The target is a DUF4890 domain-containing protein from Sphingobacteriaceae.

Target sequence: MKRSFFLAGLLFMLSITMVSAQQKKAVFLHKQETMDAIGLDPEQQTKITALTKKSFADINKIRKDTELSDSEKKSKISKVYKKRQQDYEATLTADQLKKYNELKEAAKNQ

Starting antibody Fv, numbered sequentially along each chain: VH: QVQLQQPGAELVQPGTSVRLSCKASGYTFTDYDMHWVKQRPGQGLEWIGEIDPGDDDTNYNEKFKTKATLTVDKSSSTAYMQLSSLTSEDSAVYYCTRFEQDIGSYIYWGQGTLVTVSA VL: DIQMTQSPASLSASVGETVTITCRASGNILNKLAWYQQKQGKSPQLLVYNAKYLADGVPSRFSGSESGTQYSLKINSLQPEDFGSYYCQHTLLSPFTFGSGTKLELK

Co-folded model of the target and the binder:
């Protein structure tokens, strides 16, 4: 691709044509492509998968709770996602977290 | 690769019941909820309900609560929807689709089963 | 239950034009909003999830945006393959209601 690299200052990398179709794609740590890109080992992948399954179960319980108002459900679901994100990041090494944050920033900024 | 296989068509009589199947392959069946969607000819999409194949927990659109019954068979990785007391209003294409909880959407759909309720 | 009010119901446009389709949610859905394209005789295909992120393989001429409870799908520079029906859907709390649809036809 022809965009110069100076990221050393150069916005050459993923901001060019190779990501054109996926510019606004959210980065999900539990997707295999993200795990591969960050280099998670099998134990980390198992942990992330388990955290993800727990969050889906928790969200499903909240959605089905007839004692909660819609406002309470929305608040509790937001907290489940927040906690899951904290637990995801705690599973990563410093280098993996850096890669993960770079992927998220690239998807957010297009 | 994820696939959801549905029969192409069912011709049924009014007042009877039909059970539609959705055979899943290419993923762990119990990891994802299965959703069902109705589309009458030339009409929009209607959400019927969902089933968690891990514990059989269901949730229905109130409009369909007495019309549709969702079940699964884990040993064959197959989801089922039974439609009861069929009328001409039930003539439609019925899709199964896997819910992608992470993105709140449907990527994988069955090809749909056309149910025709004839007099 | 959250209702989705989709407009317009139909839209005629030429190749190369830019069009916008809207959905309004009757309450807060925390941007849990998907857009689907459906071509005649086919299953729906995901275009946009969480209001603004493109699904894999969807061309960048599609974009989603949100303002409060109003959500928009924009298609820049229409191509022949873009004609068909479009639906929004919310997916925060059940029932996961769809909008009524927009039929996009070649002028």
């Amino acid at each position: 691709m022809k965009r110069s690299f100076f990221l050393a200052g150069l916005l050459f990398m993923l901001s060019i044509t190779m990501v054109s179709a996926q510019q606004k794609k959210a980065v999900f740590l539990h997707k295999q492509e993200t795990m591969d890109a960050i280099g998670l080992d099998p134990e980390q992948q198992t942990k992330i998968t388990a955290l993800t399954k727990k969050s889906f179960a928790d969200i499903n319980k909240i959605r089905k709770d007839t004692e909660l108002s819609d406002s309470e459900k929305k608040s509790k679901i937001s907290k489940v996602y927040k906690k899951r994100q904290q637990d995801y990041e705690a599973t990563l090494t410093a280098d993996q977290l850096k890669k993960y944050n770079e992927l998220k920033e690239a998807a957010k900024n297009q | 690769q994820v696939q959801l296989q549905q029969p192409g068509a069912e011709l049924v009589q009014p007042g009877t019941s039909v059970r539609l199947s959705c055979k899943a392959s290419g993923y762990t069946f119990t990891d994802y909820d299965m959703h069902w969607v109705k589309q009458r000819p030339g009409q929009g999409l209607e959400w019927i309900g969902e089933i968690d194949p891990g514990d059989d927990d269901t949730n229905y659109n109130e409009k369909f609560k007495t019309k549709a019954t969702l079940t699964v068979d884990k040993s064959s990785s197959t989801a089922y929807m039974q439609l009861s007391s069929l009328t001409s209003e039930d003539s439609a294409v019925y899709y199964c689709t896997r819910f992608e909880q992470d993105i709140g959407s449907y990527i994988y759909w069955g090809q749909g089963t056309l149910v025709t309720v004839s007099a | 239950d959250i209702q989705m009010t989709q407009s317009p119901a139909s839209l005629s446009a030429s190749v190369g034009e830019t069009v916008t389709i809207t959905c309004r949610a009757s309450g807060n859905i925390l941007n849990k909003l998907a857009w689907y394209q459906q071509k005649q005789g086919k299953s729906p295909q995901l275009l946009v999830y969480n209001a603004k992120y493109l699904a894999d393989g969807v061309p960048s001429r599609f974009s989603g945006s949100e303002s409060g409870t109003q959500y928009s799908l924009k298609i820049n520079s229409l191509q022949p393959e873009d004609f068909g029906s479009y639906y929004c859907q919310h997916t925060l709390l059940s029932p996961f209601t769809f909008g009524s649809g927009t039929k996009l036809e070649l002028k």

All structures and binding effects here are computed predictions, not measurements.

What does light-chain L93Y do in CDR-L3, where leucine packs against target R63, D70, K73 and K74?

Result: The candidate outperforms the start in silico and becomes the reference, the design that further edits build on. The pose shifts, and light-chain Y93 lies against target R63, D70 and K73 while hydrogen-bonding to D70. Tyrosine probably suits this charged patch by offering both a packing surface and a hydroxyl.

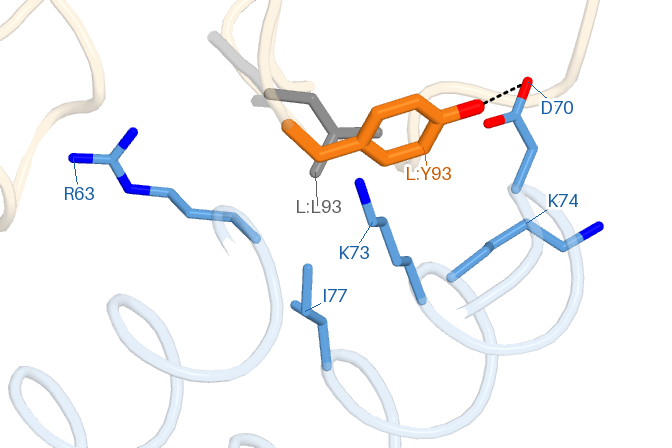
Light-chain L93Y near target R63, D70, K73 and K74, with the old side chain gray, the new one orange and target residues blue. Dashes in these pictures mark polar contacts in a single prediction; the description keeps to bonds found in a majority of the models.

How do heavy-chain F99W and light-chain Y53F fare together? The phenylalanine in CDR-H3 grazes target R63, and the tyrosine in CDR-L2 rests on target K24, K25 and A26.

Result: The modelled interface deteriorates sharply, and the reference stays. No reliable pose emerges, so contacts cannot explain the loss or assign it to either edit.

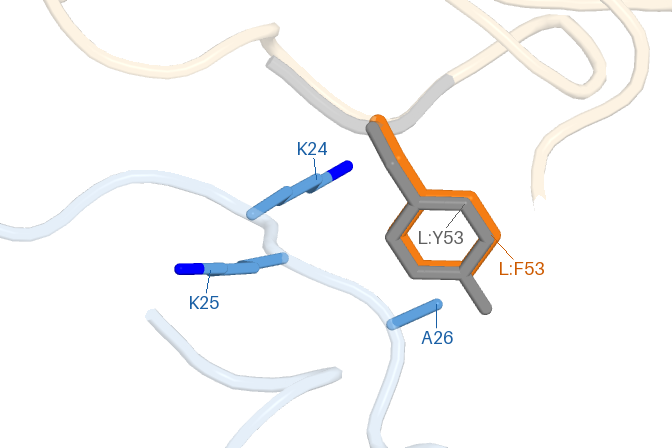
Light-chain Y53F beside target K24, K25 and A26.

What follows from heavy-chain Q101D with light-chain L54E and F96I? The glutamine touches target F56, the leucine forms a backbone hydrogen bond with target K24, and the phenylalanine contacts target R63.

Result: The trio is expected to enhance affinity, and all three edits carry forward. Heavy-chain D101 still touches target F56, and light-chain E54 keeps the backbone bond while adding contact with target Q23. Light-chain I96 largely leaves target R63, which now meets heavy-chain F99. Added negative charge may suit this lysine-rich target, though no edit is isolated.

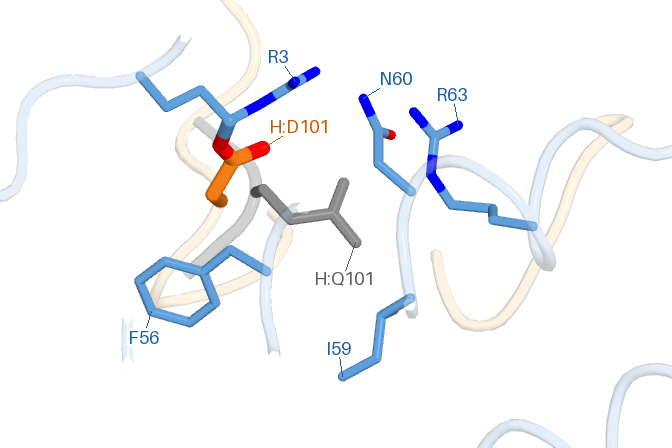
Heavy-chain Q101D near target F56, N60 and R63.

What happens with heavy-chain D102L, replacing a CDR-H3 aspartate that forms a salt bridge with target K31 and touches target F56?

Result: This candidate underperforms badly in silico and is dropped. Leucine contacts target H30 and F56 but cannot form the salt bridge, and heavy-chain I103 loses target F28. Hydrophobic contact seems a poor substitute for the charge pair.

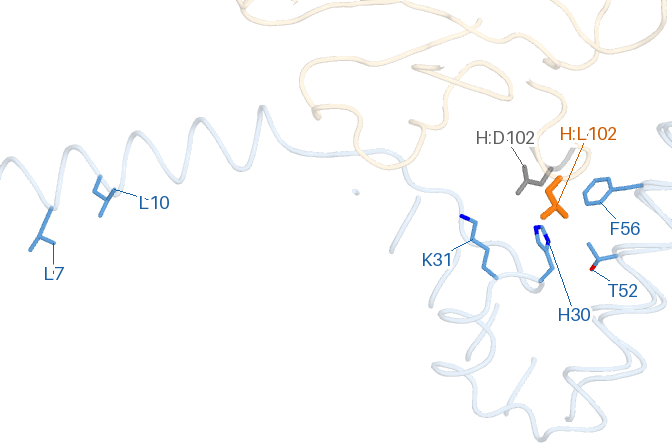
Heavy-chain D102L near target H30, K31 and F56.

How does heavy-chain M34I combine with light-chain N31L and L92S? Only the last site has a steady contact, with target I77.

Result: The combination is expected to reduce affinity, so the reference stands. The first two sites remain uninvolved, while light-chain S92 only brushes target R63 and I77. Serine is plausibly too small and polar to cover isoleucine, although the other edits could act indirectly.

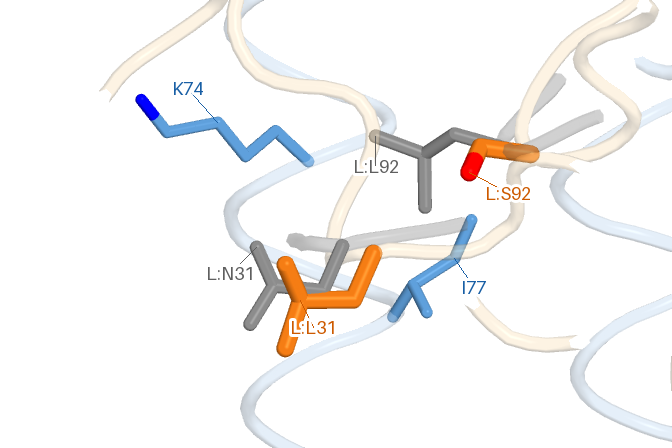
Light-chain L92S and N31L, with target K74 and I77.

What do light-chain L92Y and S94E bring to CDR-L3? The leucine meets target I77, and the serine hydrogen-bonds with target R63 and K73, partly through its backbone.

Result: Predicted binding is far weaker, and neither edit is kept. With no dependable pose, crowding by the larger side chains is only a guess.

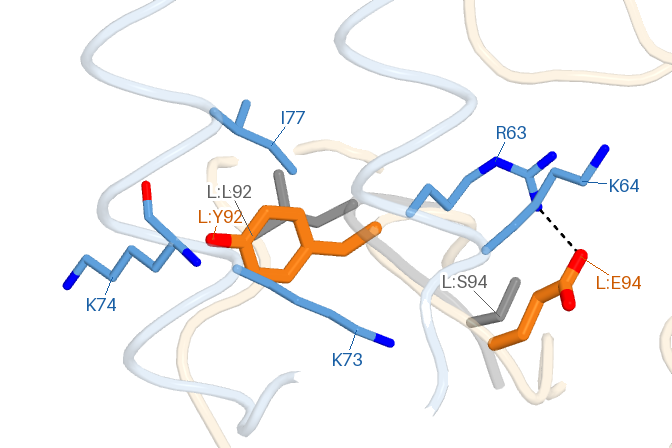
Light-chain L92Y and S94E near target R63, K73 and I77.

What is the effect of heavy-chain D101T and D102M with light-chain K32L? Both aspartates touch target F56, the second also pairs with target K31, and the CDR-L1 lysine lies against target Y81 and hydrogen-bonds to it.

Result: The modelled interface deteriorates greatly, leaving the reference in place. In a shifted pose, heavy-chain M102 meets target T52 and K53, while the other two new residues make only glancing contacts. Losing the salt bridge to target K31 may again matter, but other polar bonds vanish too.

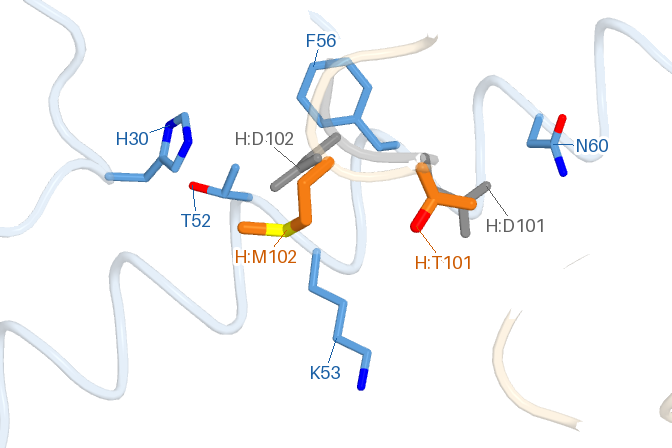
Heavy-chain D101T and D102M near target T52, K53, F56 and N60, with the old binder laid onto the new pose.

How does heavy-chain D33Y fare with light-chain N50W and Y93N? The CDR-H1 aspartate forms salt bridges with target R63 and K64, the asparagine skims target F28, and the tyrosine covers target R63, D70, K73 and K74.

Result: A large drop in affinity is predicted, and the set is discarded. Heavy-chain Y33 touches target N60 and hydrogen-bonds to K64, and light-chain W50 rests on target F28. Light-chain N93 reaches only target D70 and K73. The lost salt bridges and tyrosine surface probably outweigh the gains.

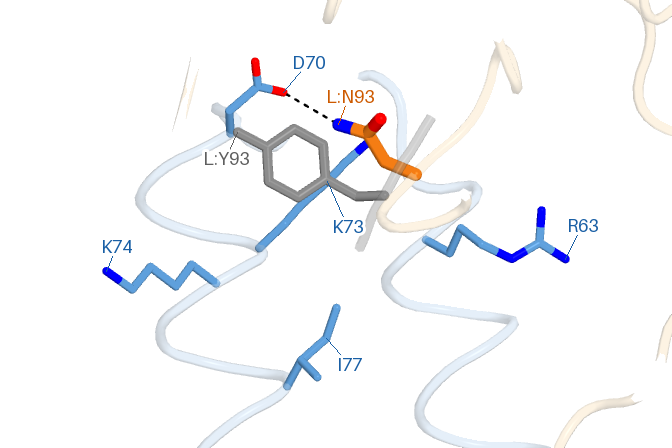
Light-chain Y93N among target R63, D70, K73 and K74.

What about light-chain S94R and I96Y, where serine bonds with target R63 and K73 and isoleucine hardly reaches R63?

Result: The pair underperforms the reference by a wide margin in silico and is set aside. No trustworthy pose is found. Arginine might be repelled by the basic patch, or either edit might crowd it.

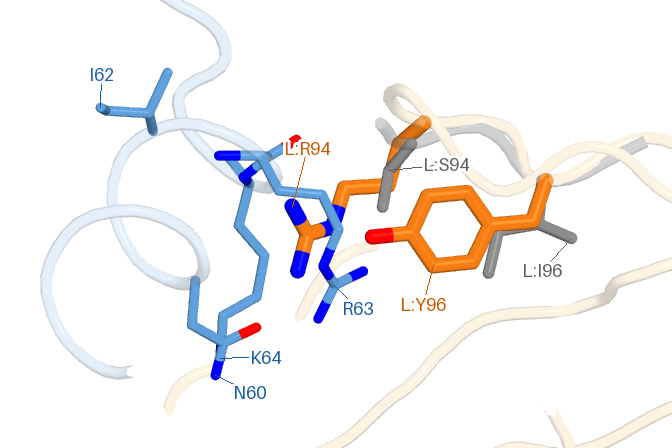
Light-chain S94R and I96Y near target R63 and K64, laid onto the reference pose.

What comes of heavy-chain Y32R and D52P with light-chain E54D? The tyrosine has no steady contact, the aspartate grazes target K64, and the glutamate touches target Q23 and bonds through its backbone to target K24.

Result: Predicted affinity is essentially unchanged, and the reference is retained. Light-chain D54 loses target Q23 but keeps the backbone bond, and the other sites stay peripheral. These side chains may matter little, or their effects may cancel.

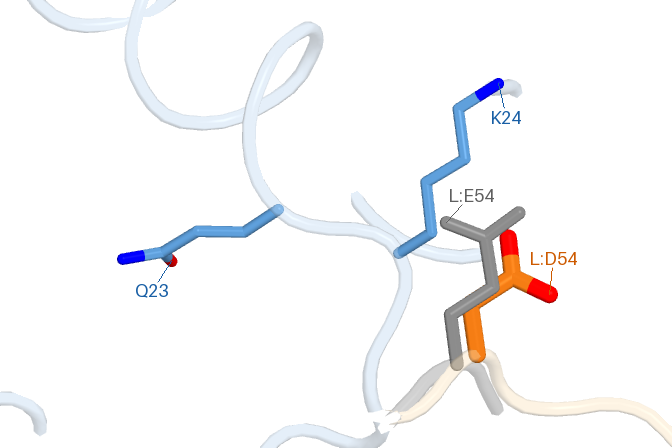
Light-chain E54D beside target Q23 and K24.

How do heavy-chain D52E and light-chain Y53E behave? The aspartate scarcely reaches target K64, while the tyrosine lies along target K24, K25 and A26.

Result: They are expected to reduce affinity severely and are not adopted. There is no credible pose to inspect, but the light-chain site may need a ring for packing more than a charge for the nearby lysines.

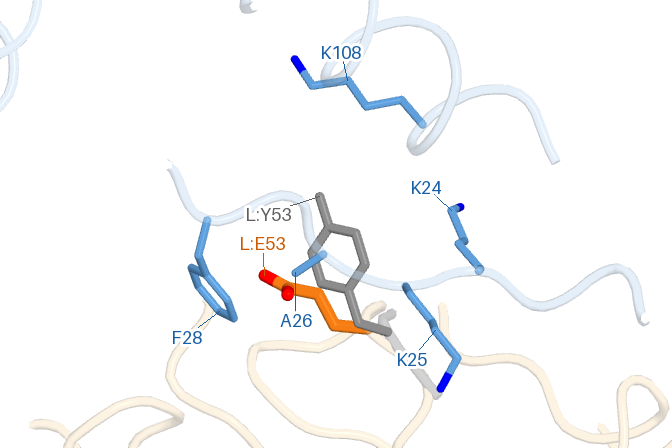
Light-chain Y53E near target K24, K25 and A26, laid onto the reference pose.

What does light-chain Y93R alone do at the site contacting target R63, D70, K73 and K74?

Result: In silico, the candidate falls far below the reference, which stays. No pose is reliable. Arginine could pair with target D70, but repulsion from the three basic neighbours plausibly dominates.

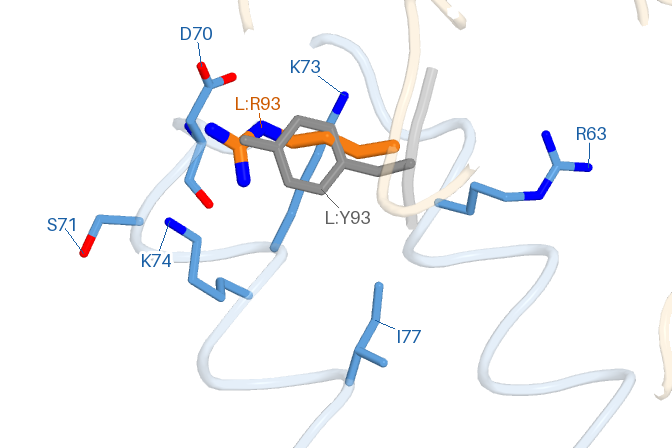
Light-chain Y93R among target R63, D70, K73 and K74, laid onto the reference pose.

What happens with heavy-chain D31W, D55E and I103N? Neither aspartate has a steady contact, while the CDR-H3 isoleucine sits against target F28.

Result: The modelled interface deteriorates markedly, so none carries forward. Heavy-chain W31 reaches target K53, but heavy-chain E55 and N103 have no lasting partner. Losing the hydrophobic contact with target F28 is a likely, though not isolated, cause.

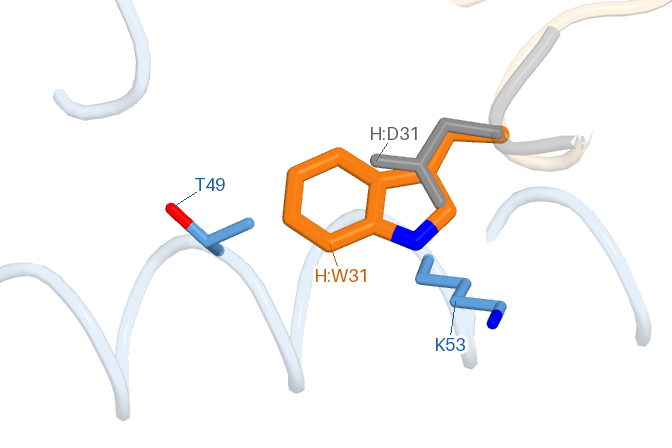
Heavy-chain D31W near target T49 and K53, with the old binder laid onto the new pose.

How do heavy-chain F99W and light-chain Y53F fare on the current reference? The phenylalanine now packs against target R63, and the tyrosine still covers target K24, K25 and A26.

Result: This time the modelled interface improves, giving a new reference. Both rings keep their contacts, so the tyrosine hydroxyl appears dispensable, and heavy-chain D101 gains a hydrogen bond to target N60. The reversal must involve the three edits adopted in between. Perhaps light-chain F96I leaves room for tryptophan beside target R63.

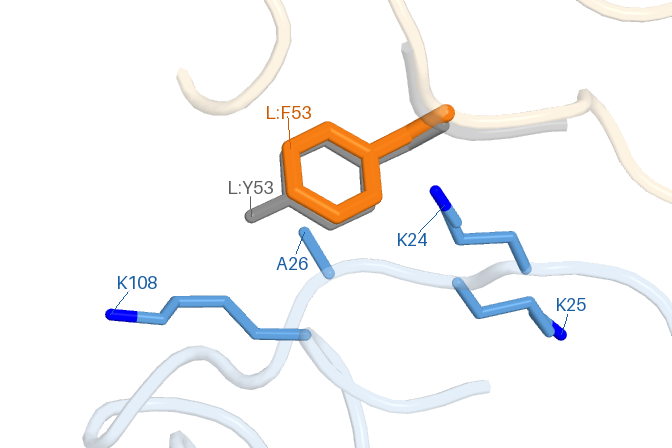
Light-chain Y53F beside target K24, K25 and A26.

What do heavy-chain T28D and light-chain S94N do? The threonine has no steady contact, and the serine hydrogen-bonds with target R63 and K73.

Result: The candidate outperforms the reference in silico, and both edits are kept. Light-chain N94 preserves those bonds and adds packing against target R63, while heavy-chain E50 and N59 gain bonds to target K64. A compact, neutral amide may fit where long, charged residues did not. Heavy-chain D28 makes no steady contact, but its contribution cannot be excluded.

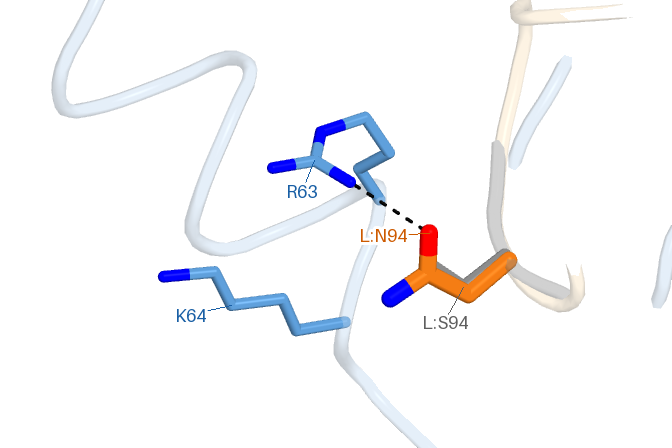
Light-chain S94N beside target R63 and K64.

This candidate is the best overall, far outperforming the start in silico with a confidently predicted interface: VH: QVQLQQPGAELVQPGTSVRLSCKASGYDFTDYDMHWVKQRPGQGLEWIGEIDPGDDDTNYNEKFKTKATLTVDKSSSTAYMQLSSLTSEDSAVYYCTRWEDDIGSYIYWGQGTLVTVSA VL: DIQMTQSPASLSASVGETVTITCRASGNILNKLAWYQQKQGKSPQLLVYNAKFEADGVPSRFSGSESGTQYSLKINSLQPEDFGSYYCQHTLYNPITFGSGTKLELK

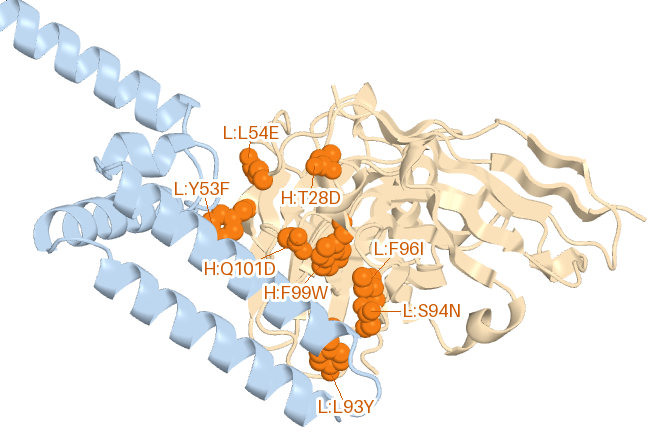
The final complex, with the target pale blue, the binder pale orange and side chains that differ from the start as orange spheres.

The predictions favor acidic partners for the target's basic residues: heavy-chain D33 and E50 for target R63 and K64, heavy-chain D102 for target K31, and light-chain D56 for target K25. They favor rings at heavy-chain 99 against target R63, light-chain 93 against target R63, D70 and K73, and light-chain 53 along target K24 to A26. Target F28 and I77 appear to want hydrophobic cover from heavy-chain I103 and light-chain L92, and light-chain 94 suits a compact, neutral hydrogen-bonding residue.

They argue against arginine at light-chain 93 and leucine at heavy-chain 102. Less certainly, since those edits came in groups, they disfavor long, charged residues at light-chain 94, glutamate at light-chain 53, and polar replacements for the hydrophobic contacts.